# Reading an interface swap by swap: a minibinder against ELI1

The target is the pentatricopeptide repeat-containing protein ELI1, chloroplastic-like, from *Vitis vinifera*; the sequence shown may be one domain of it.

Target sequence: MYAKCGKIDDACLVFVKTSEKDVALWNAMILGLAYHGDGSDSLAVFSQMERTGVQPNDVTFIGVLSACNHSGLVEEGRVQFSSMADKHGLSPKLEHCACMLDLLGRVGHLKEAYELVQNMEGGRTLLELGDR

Starting binder: MSESRKEAARLLIRELLEALESLRERRRKGEISKRRARSRLKSLDRIAGEIAPPADPDDYDEFDRKRKEIEREIEE

A model of the two together, with the target as the first chain:
Amino acid sequence: MYAKCGKIDDACLVFVKTSEKDVALWNAMILGLAYHGDGSDSLAVFSQMERTGVQPNDVTFIGVLSACNHSGLVEEGRVQFSSMADKHGLSPKLEHCACMLDLLGRVGHLKEAYELVQNMEGGRTLLELGDR
Amino acid sequence: MSESRKEAARLLIRELLEALESLRERRRKGEISKRRARSRLKSLDRIAGEIAPPADPDDYDEFDRKRKEIEREIEE
């Protein structure tokens, strides 16, 4: 995956050489790779973020779920969405739920997307939007 | 602190500008709905805002200007 997306490869090279990376830089790299069409590279960067001990935040997961969505990585999206609460203590917000609905909707799993969101802590809010 | 961190942020803001233009093109071609375009625009804006304080404000100002243009186009 080398000189494919114009300047994203240059950004990646400089990113790798940067000795101290704050959460904002990790988040930007994750989303940048996601929108340049390589969700696998984006998820690899997220894995490195975790290994270095930088704590993901809710913005990190916008990038991670966008990577899954943009690349159609449905199973990985499910895993990462669940990990927000299970591994990182983060409550999914409406932006995260919308991203999952979009991902599962693209592959025709709309009922599963709705059920998945209902089973998360934020699901009570979405149930109340149903109001029936 | 490092020149490398500043350069990475500068390059990443420029990549986010390319993502904005790609979003605009897809919206104009009807390849993405208003709702999905709005959601992606919001995601790009949040990430860019996260790296702007430690990065070069001139690059962020260009991003913000283009984001607002695209937002107006989506809402029309």

Every structure and every change in binding described here is a computer prediction; nothing was measured at the bench.

## Glu15Asp + Ser43Lys + Ile51Arg + Pro54Ile

In the starting binder, helix 1 residue Glu15 touches target Lys7 and Ile8, and its side chain hydrogen-bonds to the backbone of Ile8 and to His36. On helix 2, Ser43 grazes target Leu31, Tyr35 and Ile62, while Ile51 sits against target Ala24 and Ala28. Pro54, in the loop beyond, has no steady contact.

Logged with all four swaps, predicted affinity for the target is far worse, so the starting design remains the incumbent. The variant's pose is too uncertain to read new contacts. A charged arginine facing two alanines is a plausible cost, but the swaps cannot be separated.

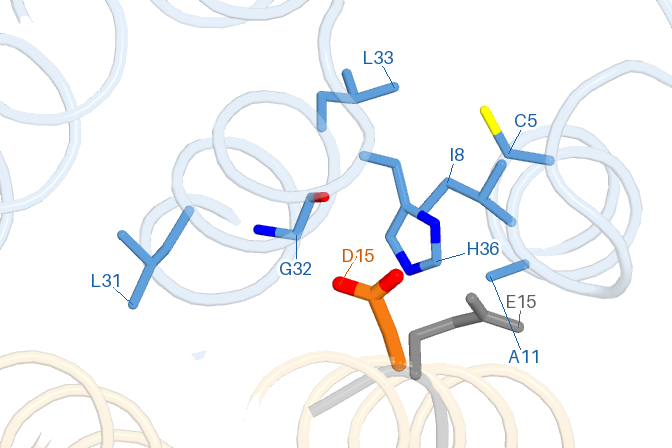
Glu15Asp laid onto the earlier pose, near target Ile8 and His36; the old side chain is gray, the new one orange and the target's residues blue. These views use one predicted model apiece and draw its polar contacts as dashes; the discussion ignores those that don't recur across predictions.

## Leu16Ile + Ala19Leu + Arg36Lys + Arg40Phe

Leu16 and Ala19 on helix 1 only brush target Leu31 and Tyr35, respectively. On helix 2, Arg36 forms a salt bridge with target Asp102, and Arg40 lies on Tyr35.

Under these four swaps, binding to the target is predicted to be worse, and the incumbent stays. Ile16 loses its slight contact, Leu19 now meets Tyr35 and His36, and Phe40 keeps Tyr35. Lys36 still touches Asp102, but without the salt bridge. Binder Glu18 gains one with target Lys7, while Ser4 loses Thr18 and Leu44 loses Tyr35. The weaker charge pairing at Asp102 may contribute.

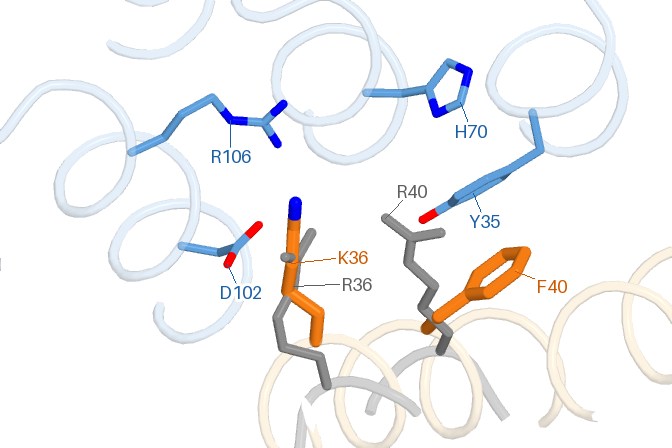
Arg36Lys and Arg40Phe, with target Tyr35, His70, Asp102 and Arg106.

## Leu12Asn

Leu12, on helix 1, nestles against target Ala11, Ala28 and Met29.

Relative to the incumbent, predicted binding deteriorates sharply with this single swap, which is dropped. No trustworthy pose comes with it, so Asn12's contacts are unknown. The likely reason is polarity: asparagine is a poor substitute for leucine among nonpolar neighbors.

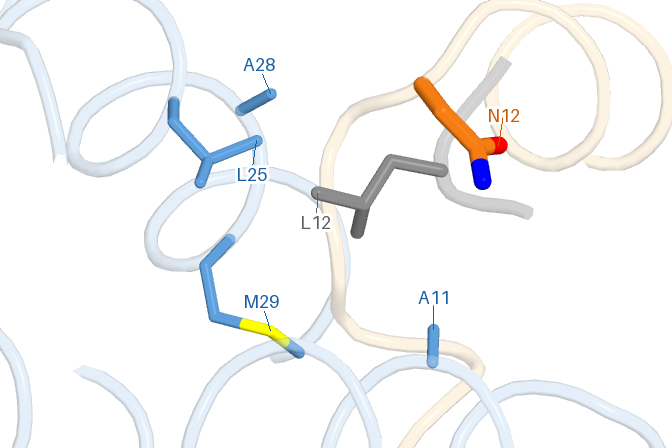
Leu12Asn laid onto the earlier pose, with target Ala11, Leu25, Ala28 and Met29.

## Ser43Val + Arg46Asn + Ile47Trp + Ile51Asn

All four positions lie on helix 2. Ser43 grazes target Leu31, Tyr35 and Ile62. Arg46 forms salt bridges with Asp58 and Glu95 and touches Ile62. Ile47 contacts Asn27, Ala28, Leu31 and Val59, and Ile51 contacts Ala24 and Ala28.

Carrying these swaps, the binder is probably much weaker than the incumbent, which is kept. The prediction does not settle on a reliable arrangement. Losing Arg46's positive charge opposite two acidic residues could hurt, though the other three swaps may matter as much.

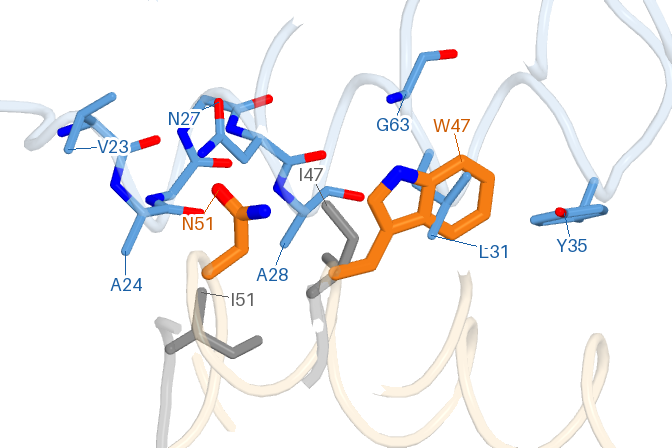
Ile47Trp and Ile51Asn laid onto the earlier pose, near target Ala24, Asn27, Ala28 and Leu31.

## Ile51Leu

Ile51, near the end of helix 2, rests on target Ala24 and Ala28.

Per the model, this swap probably boosts affinity for the target, so Leu51 is carried forward in a new incumbent. Leu51 keeps both alanines and adds target Leu25. Elsewhere, binder Arg35 gains a salt bridge with Asp102. Leucine is no larger than isoleucine but branches differently, which may be what lets it meet Leu25.

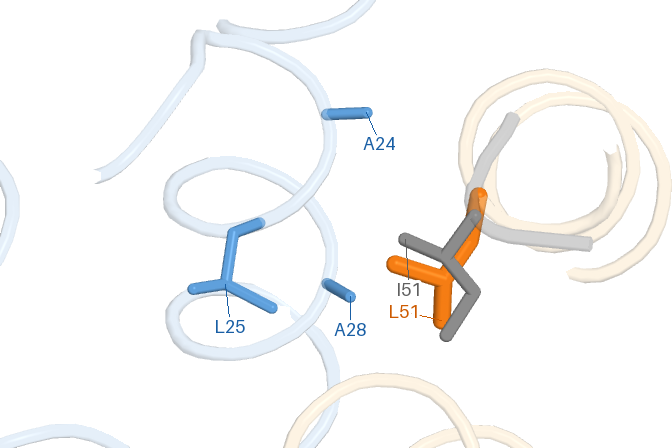
Ile51Leu, with target Ala24, Leu25 and Ala28.

## Glu15Leu + Arg40Ile + Ile47His + Arg72Ala

Glu15 touches target Lys7 and Ile8, with hydrogen bonds to Ile8's backbone and His36. Arg40 covers Tyr35, and Ile47 meets Asn27, Ala28, Leu31 and Val59. Arg72, on helix 3, makes no steady contact.

Logged together, these swaps give a worse predicted affinity, and the incumbent holds. Leu15 touches Ile8, Gly32 and His36, and its backbone hydrogen-bonds to His36. Ile40 keeps Tyr35, His47 trades Ala28 for Ile62, and Ala72 still touches nothing. Glu18 gains His36, but Ala8 loses Val14 and Leu12 loses Ala11. Histidine's polarity may suit the mostly nonpolar surroundings of position 47 poorly.

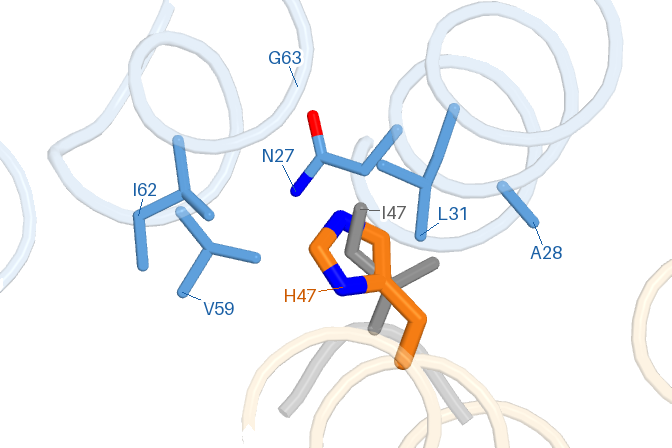
Ile47His, among target Asn27, Ala28, Leu31, Val59, Ile62 and Gly63.

## Ala9Phe

Ala9, on helix 1, just grazes target Leu25.

Under this swap, binding to the target is predicted to be far worse, and Ala9 is retained. The new side chain has no dependable placement. Its bulk is the likely problem: phenylalanine is much larger than alanine and may not fit where the helix runs close to the target.

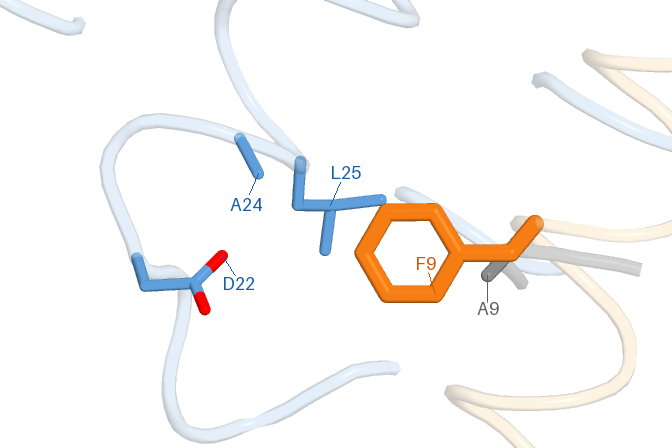
Ala9Phe, with target Asp22, Ala24 and Leu25.

## Pro54Ile

Pro54 sits in the loop after helix 2, without steady target contact.

Relative to the incumbent, predicted binding deteriorates, and Pro54 stays. Ile54 does reach target Leu25, but Leu51 loses that same residue and Ala8 loses Val14. The new nonpolar contact thus seems to come at the expense of existing ones.

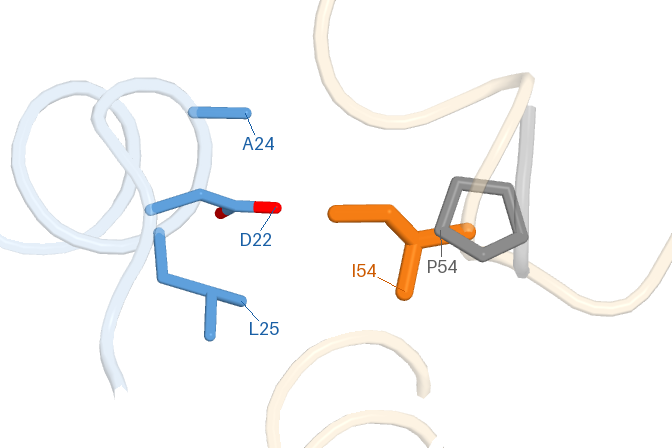
Pro54Ile, with target Asp22, Ala24 and Leu25.

## Leu11Trp + Leu12Trp + Glu15Ala + Leu44Tyr

Three of these positions are on helix 1. Leu11 contacts target Asp10, Ala11 and Val14; Leu12 contacts Ala11, Ala28 and Met29; Glu15 contacts Lys7, Ile8 and His36. Leu44, on helix 2, touches Tyr35.

With these swaps, the binder is probably much weaker than the incumbent, which is unchanged. No new contacts can be read with confidence. Two adjacent tryptophans may simply be too bulky here, but the group leaves each swap's share unknown.

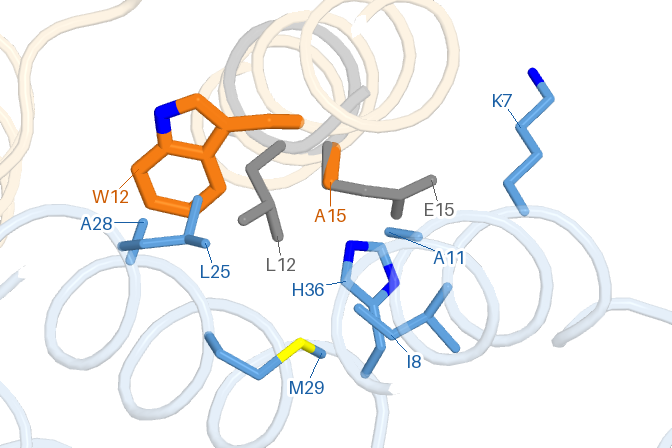
Leu12Trp and Glu15Ala laid onto the earlier pose, near target Lys7, Ile8, Ala11 and Met29.

## Glu15Arg + Leu44Tyr + Arg46His + Leu51Val

Glu15 again engages target Lys7, Ile8 and His36, and Leu44 touches Tyr35. Arg46 has salt bridges with Asp58 and Glu95, although target Lys93 is a nearby like charge. Leu51 covers Ala24, Leu25 and Ala28.

Per the model, this combination probably lowers affinity for the target by a large margin, and none of it is kept. The resulting interface is unresolved. Arg15 would put a positive charge near positively charged Lys7, a plausible but unisolated penalty.

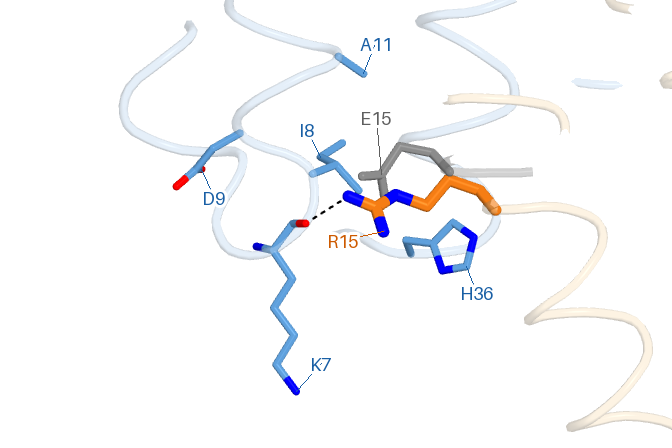
Glu15Arg, with target Lys7, Ile8, Asp9, Ala11 and His36.

## Arg5Lys + Glu18Leu + Arg40Lys + Lys42Arg

On helix 1, Arg5 forms a salt bridge with target Asp22 and touches Thr18 and Leu25, while Glu18 forms one with Lys7. On helix 2, Arg40 lies on Tyr35 and Lys42 touches Glu95.

Logged as a group, the swaps leave predicted affinity far worse, and the incumbent survives. Where the new side chains go is unclear. Three swaps preserve positive charge; Glu18Leu instead removes Lys7's partner, which may matter most, though nothing here isolates it.

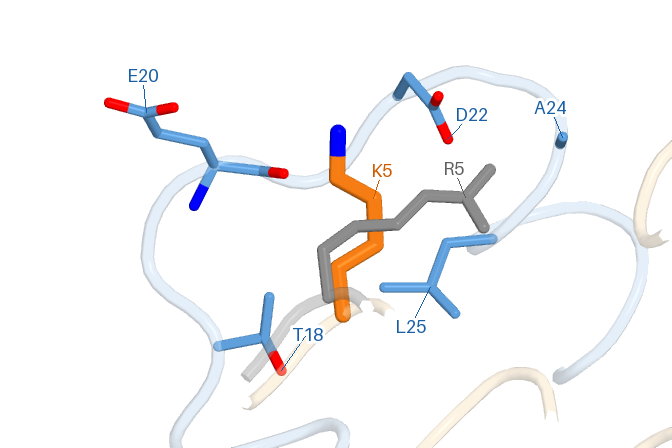
Arg5Lys, with target Thr18, Glu20, Asp22, Ala24 and Leu25.

## Ala8Leu

Ala8, on helix 1, touches target Val14 and Leu25.

Under this swap, binding to the target is predicted to be far worse, so Ala8 remains. Leu8 actually touches more: Ala11, Val14, Phe15 and Leu25. Yet Ser4 loses its hydrogen bond to Thr18, Arg5 loses Thr18, and Leu51 loses Ala24. The larger side chain may be crowding its neighbors out of place.

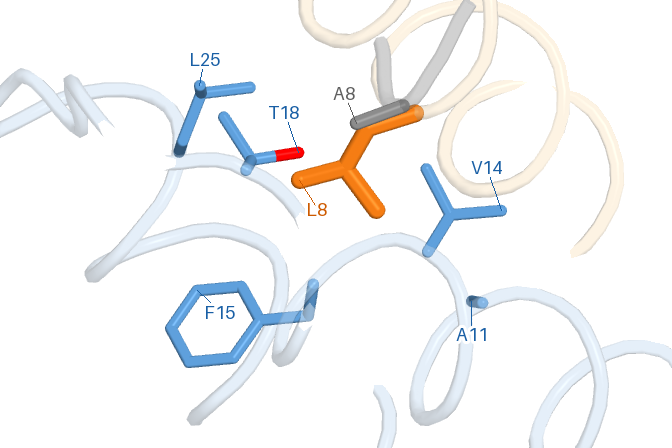
Ala8Leu, with target Ala11, Val14, Phe15, Thr18 and Leu25.

## Arg40Ile

Arg40, on helix 2, lies on target Tyr35.

Relative to the incumbent, predicted binding deteriorates severely, and Arg40 is kept. The pose is not reliable enough to place Ile40. Arginine's positive charge can interact favorably with an aromatic ring, which isoleucine cannot match, though one lost contact hardly explains so large a drop.

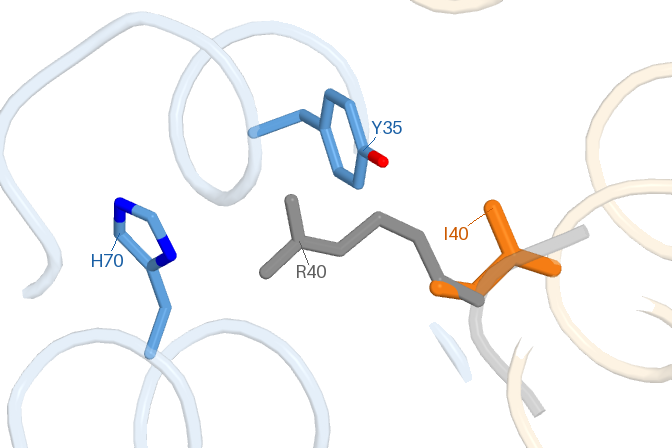
Arg40Ile, with target Tyr35 and His70.

## Leu11Ala + Leu16Phe + Ser43Asn + Ile47Phe

Leu11 contacts target Asp10, Ala11 and Val14, and Leu16 brushes Leu31. On helix 2, Ser43 grazes several residues, including Tyr35 and Ser66, and Ile47 meets Asn27, Ala28, Leu31 and Val59.

With these swaps, the binder is probably far stronger than the incumbent, and all four are carried forward. Ala11 keeps Ala11 and Val14 of the target. Phe16 gains firm contact with Ala28 and Leu31, Asn43 hydrogen-bonds to Tyr35 and Ser66, and Phe47 reaches Ile62 and Gly63 while losing Ala28. Lys42 gains a salt bridge with Glu95. Larger aromatic side chains plausibly cover more nonpolar surface, but the credit belongs to the group.

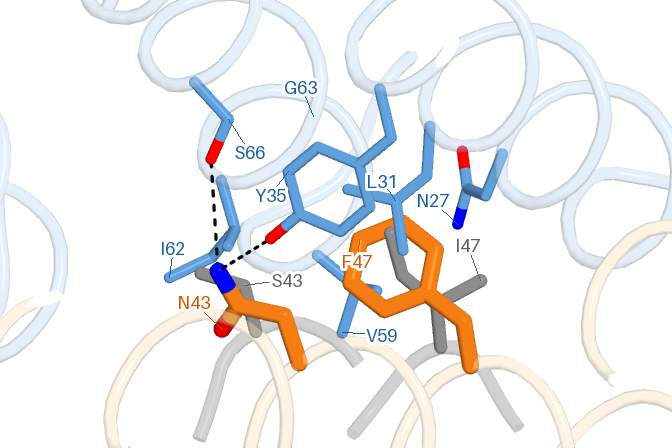
Ser43Asn and Ile47Phe, with target Asn27, Leu31, Tyr35, Val59, Ile62, Gly63 and Ser66.

## Arg36Glu + Arg38Leu + Arg40Leu + Phe47Met

All four are on helix 2. Arg36 pairs with target Asp102, Arg38 barely meets Asp131, and Arg40 touches Tyr35 and hydrogen-bonds to His70. Phe47 covers Asn27, Leu31, Val59, Ile62 and Gly63.

Per the model, these swaps probably lower affinity for the target, and the incumbent stands. Glu36 now sits near like-charged Asp102, a likely source of repulsion. Leu38 touches nothing steadily, Leu40 keeps Tyr35 but not His70, and Met47 loses Ile62 and Gly63. Asn43 also gives up its hydrogen bond to Tyr35.

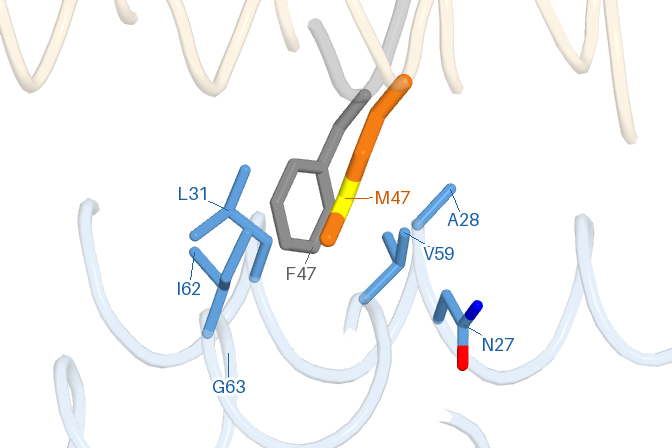
Phe47Met, with target Asn27, Ala28, Leu31, Val59, Ile62 and Gly63.

## Ala19Ile

Ala19, on helix 1, has no steady target contact in the incumbent.

Logged alone, this swap leaves predicted affinity about the same, and Ala19 is kept. Ile19 touches target Gly32 and Tyr35, and Glu15 regains its hydrogen bond to Ile8's backbone, but Lys42 loses its salt bridge with Glu95. These gains and losses may roughly cancel.

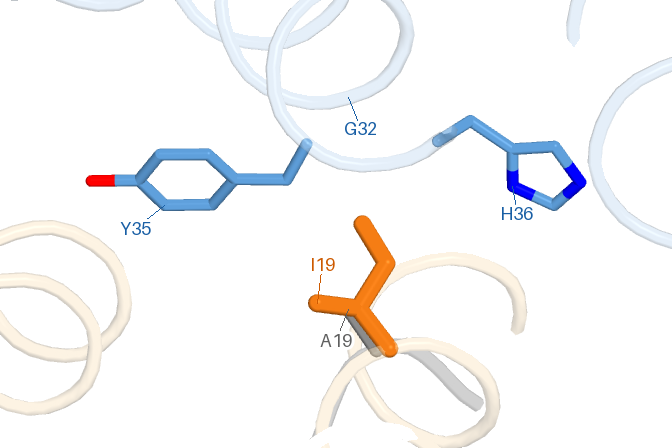
Ala19Ile, with target Gly32, Tyr35 and His36.

## The final design

The best design is the starting binder with Ile51Leu, Leu11Ala, Leu16Phe, Ser43Asn and Ile47Phe. It is predicted to bind far more strongly than the start; whether it really binds is unknown.

Final binder: MSESRKEAARALIREFLEALESLRERRRKGEISKRRARSRLKNLDRFAGELAPPADPDDYDEFDRKRKEIEREIEE

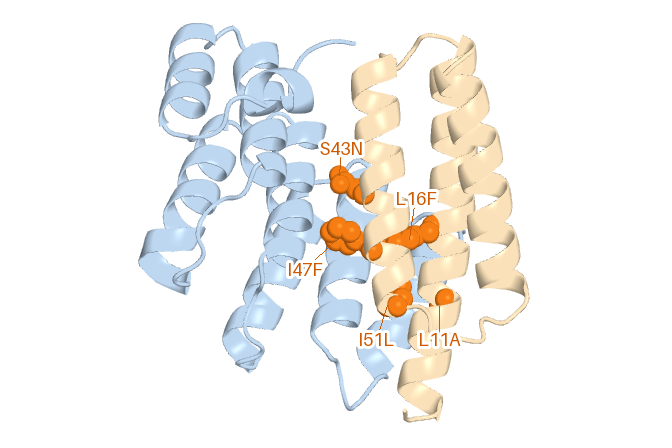
The whole final complex, target pale blue and binder pale orange, with the side chains that differ from the start as orange spheres.

## What this target wants from a binder

The predictions favor a nonpolar core flanked by matched charges. Leu12 belongs against target Ala11, Leu25, Ala28 and Met29; asparagine there is predicted to be very costly on its own. Position 51 favors leucine over isoleucine, by a direct comparison. Phenylalanine at 16 and 47 looks promising against Leu31 and its neighbors, as does asparagine at 43 beside Tyr35 and Ser66, but these arrived together with Leu11Ala, so their separate worth is unknown.

Size matters where helix 1 runs close. Positions 8 and 9 favor alanine: leucine at 8 and phenylalanine at 9 are each predicted to be far worse alone. Pro54 is also better left in place, while position 19 seems indifferent between alanine and isoleucine.

Around the core, the target offers charges to match. Binder arginines at 5, 35 and 36 face Asp22 and Asp102, Lys42 and Arg46 face Glu95, and Glu15 and Glu18 sit by Lys7. Changes at these positions, Arg35 aside, were tried only within losing groups, so keeping them is prudent rather than proven. Arg40, beside Tyr35 and His70, has firmer support, since isoleucine alone is predicted to be far worse.

What to avoid, then, is polarity in the core, bulk at the tight alanines, and charges that meet their own kind. A new contact is no guarantee either: Ala8Leu and Pro54Ile both gain one and are still predicted to bind less well.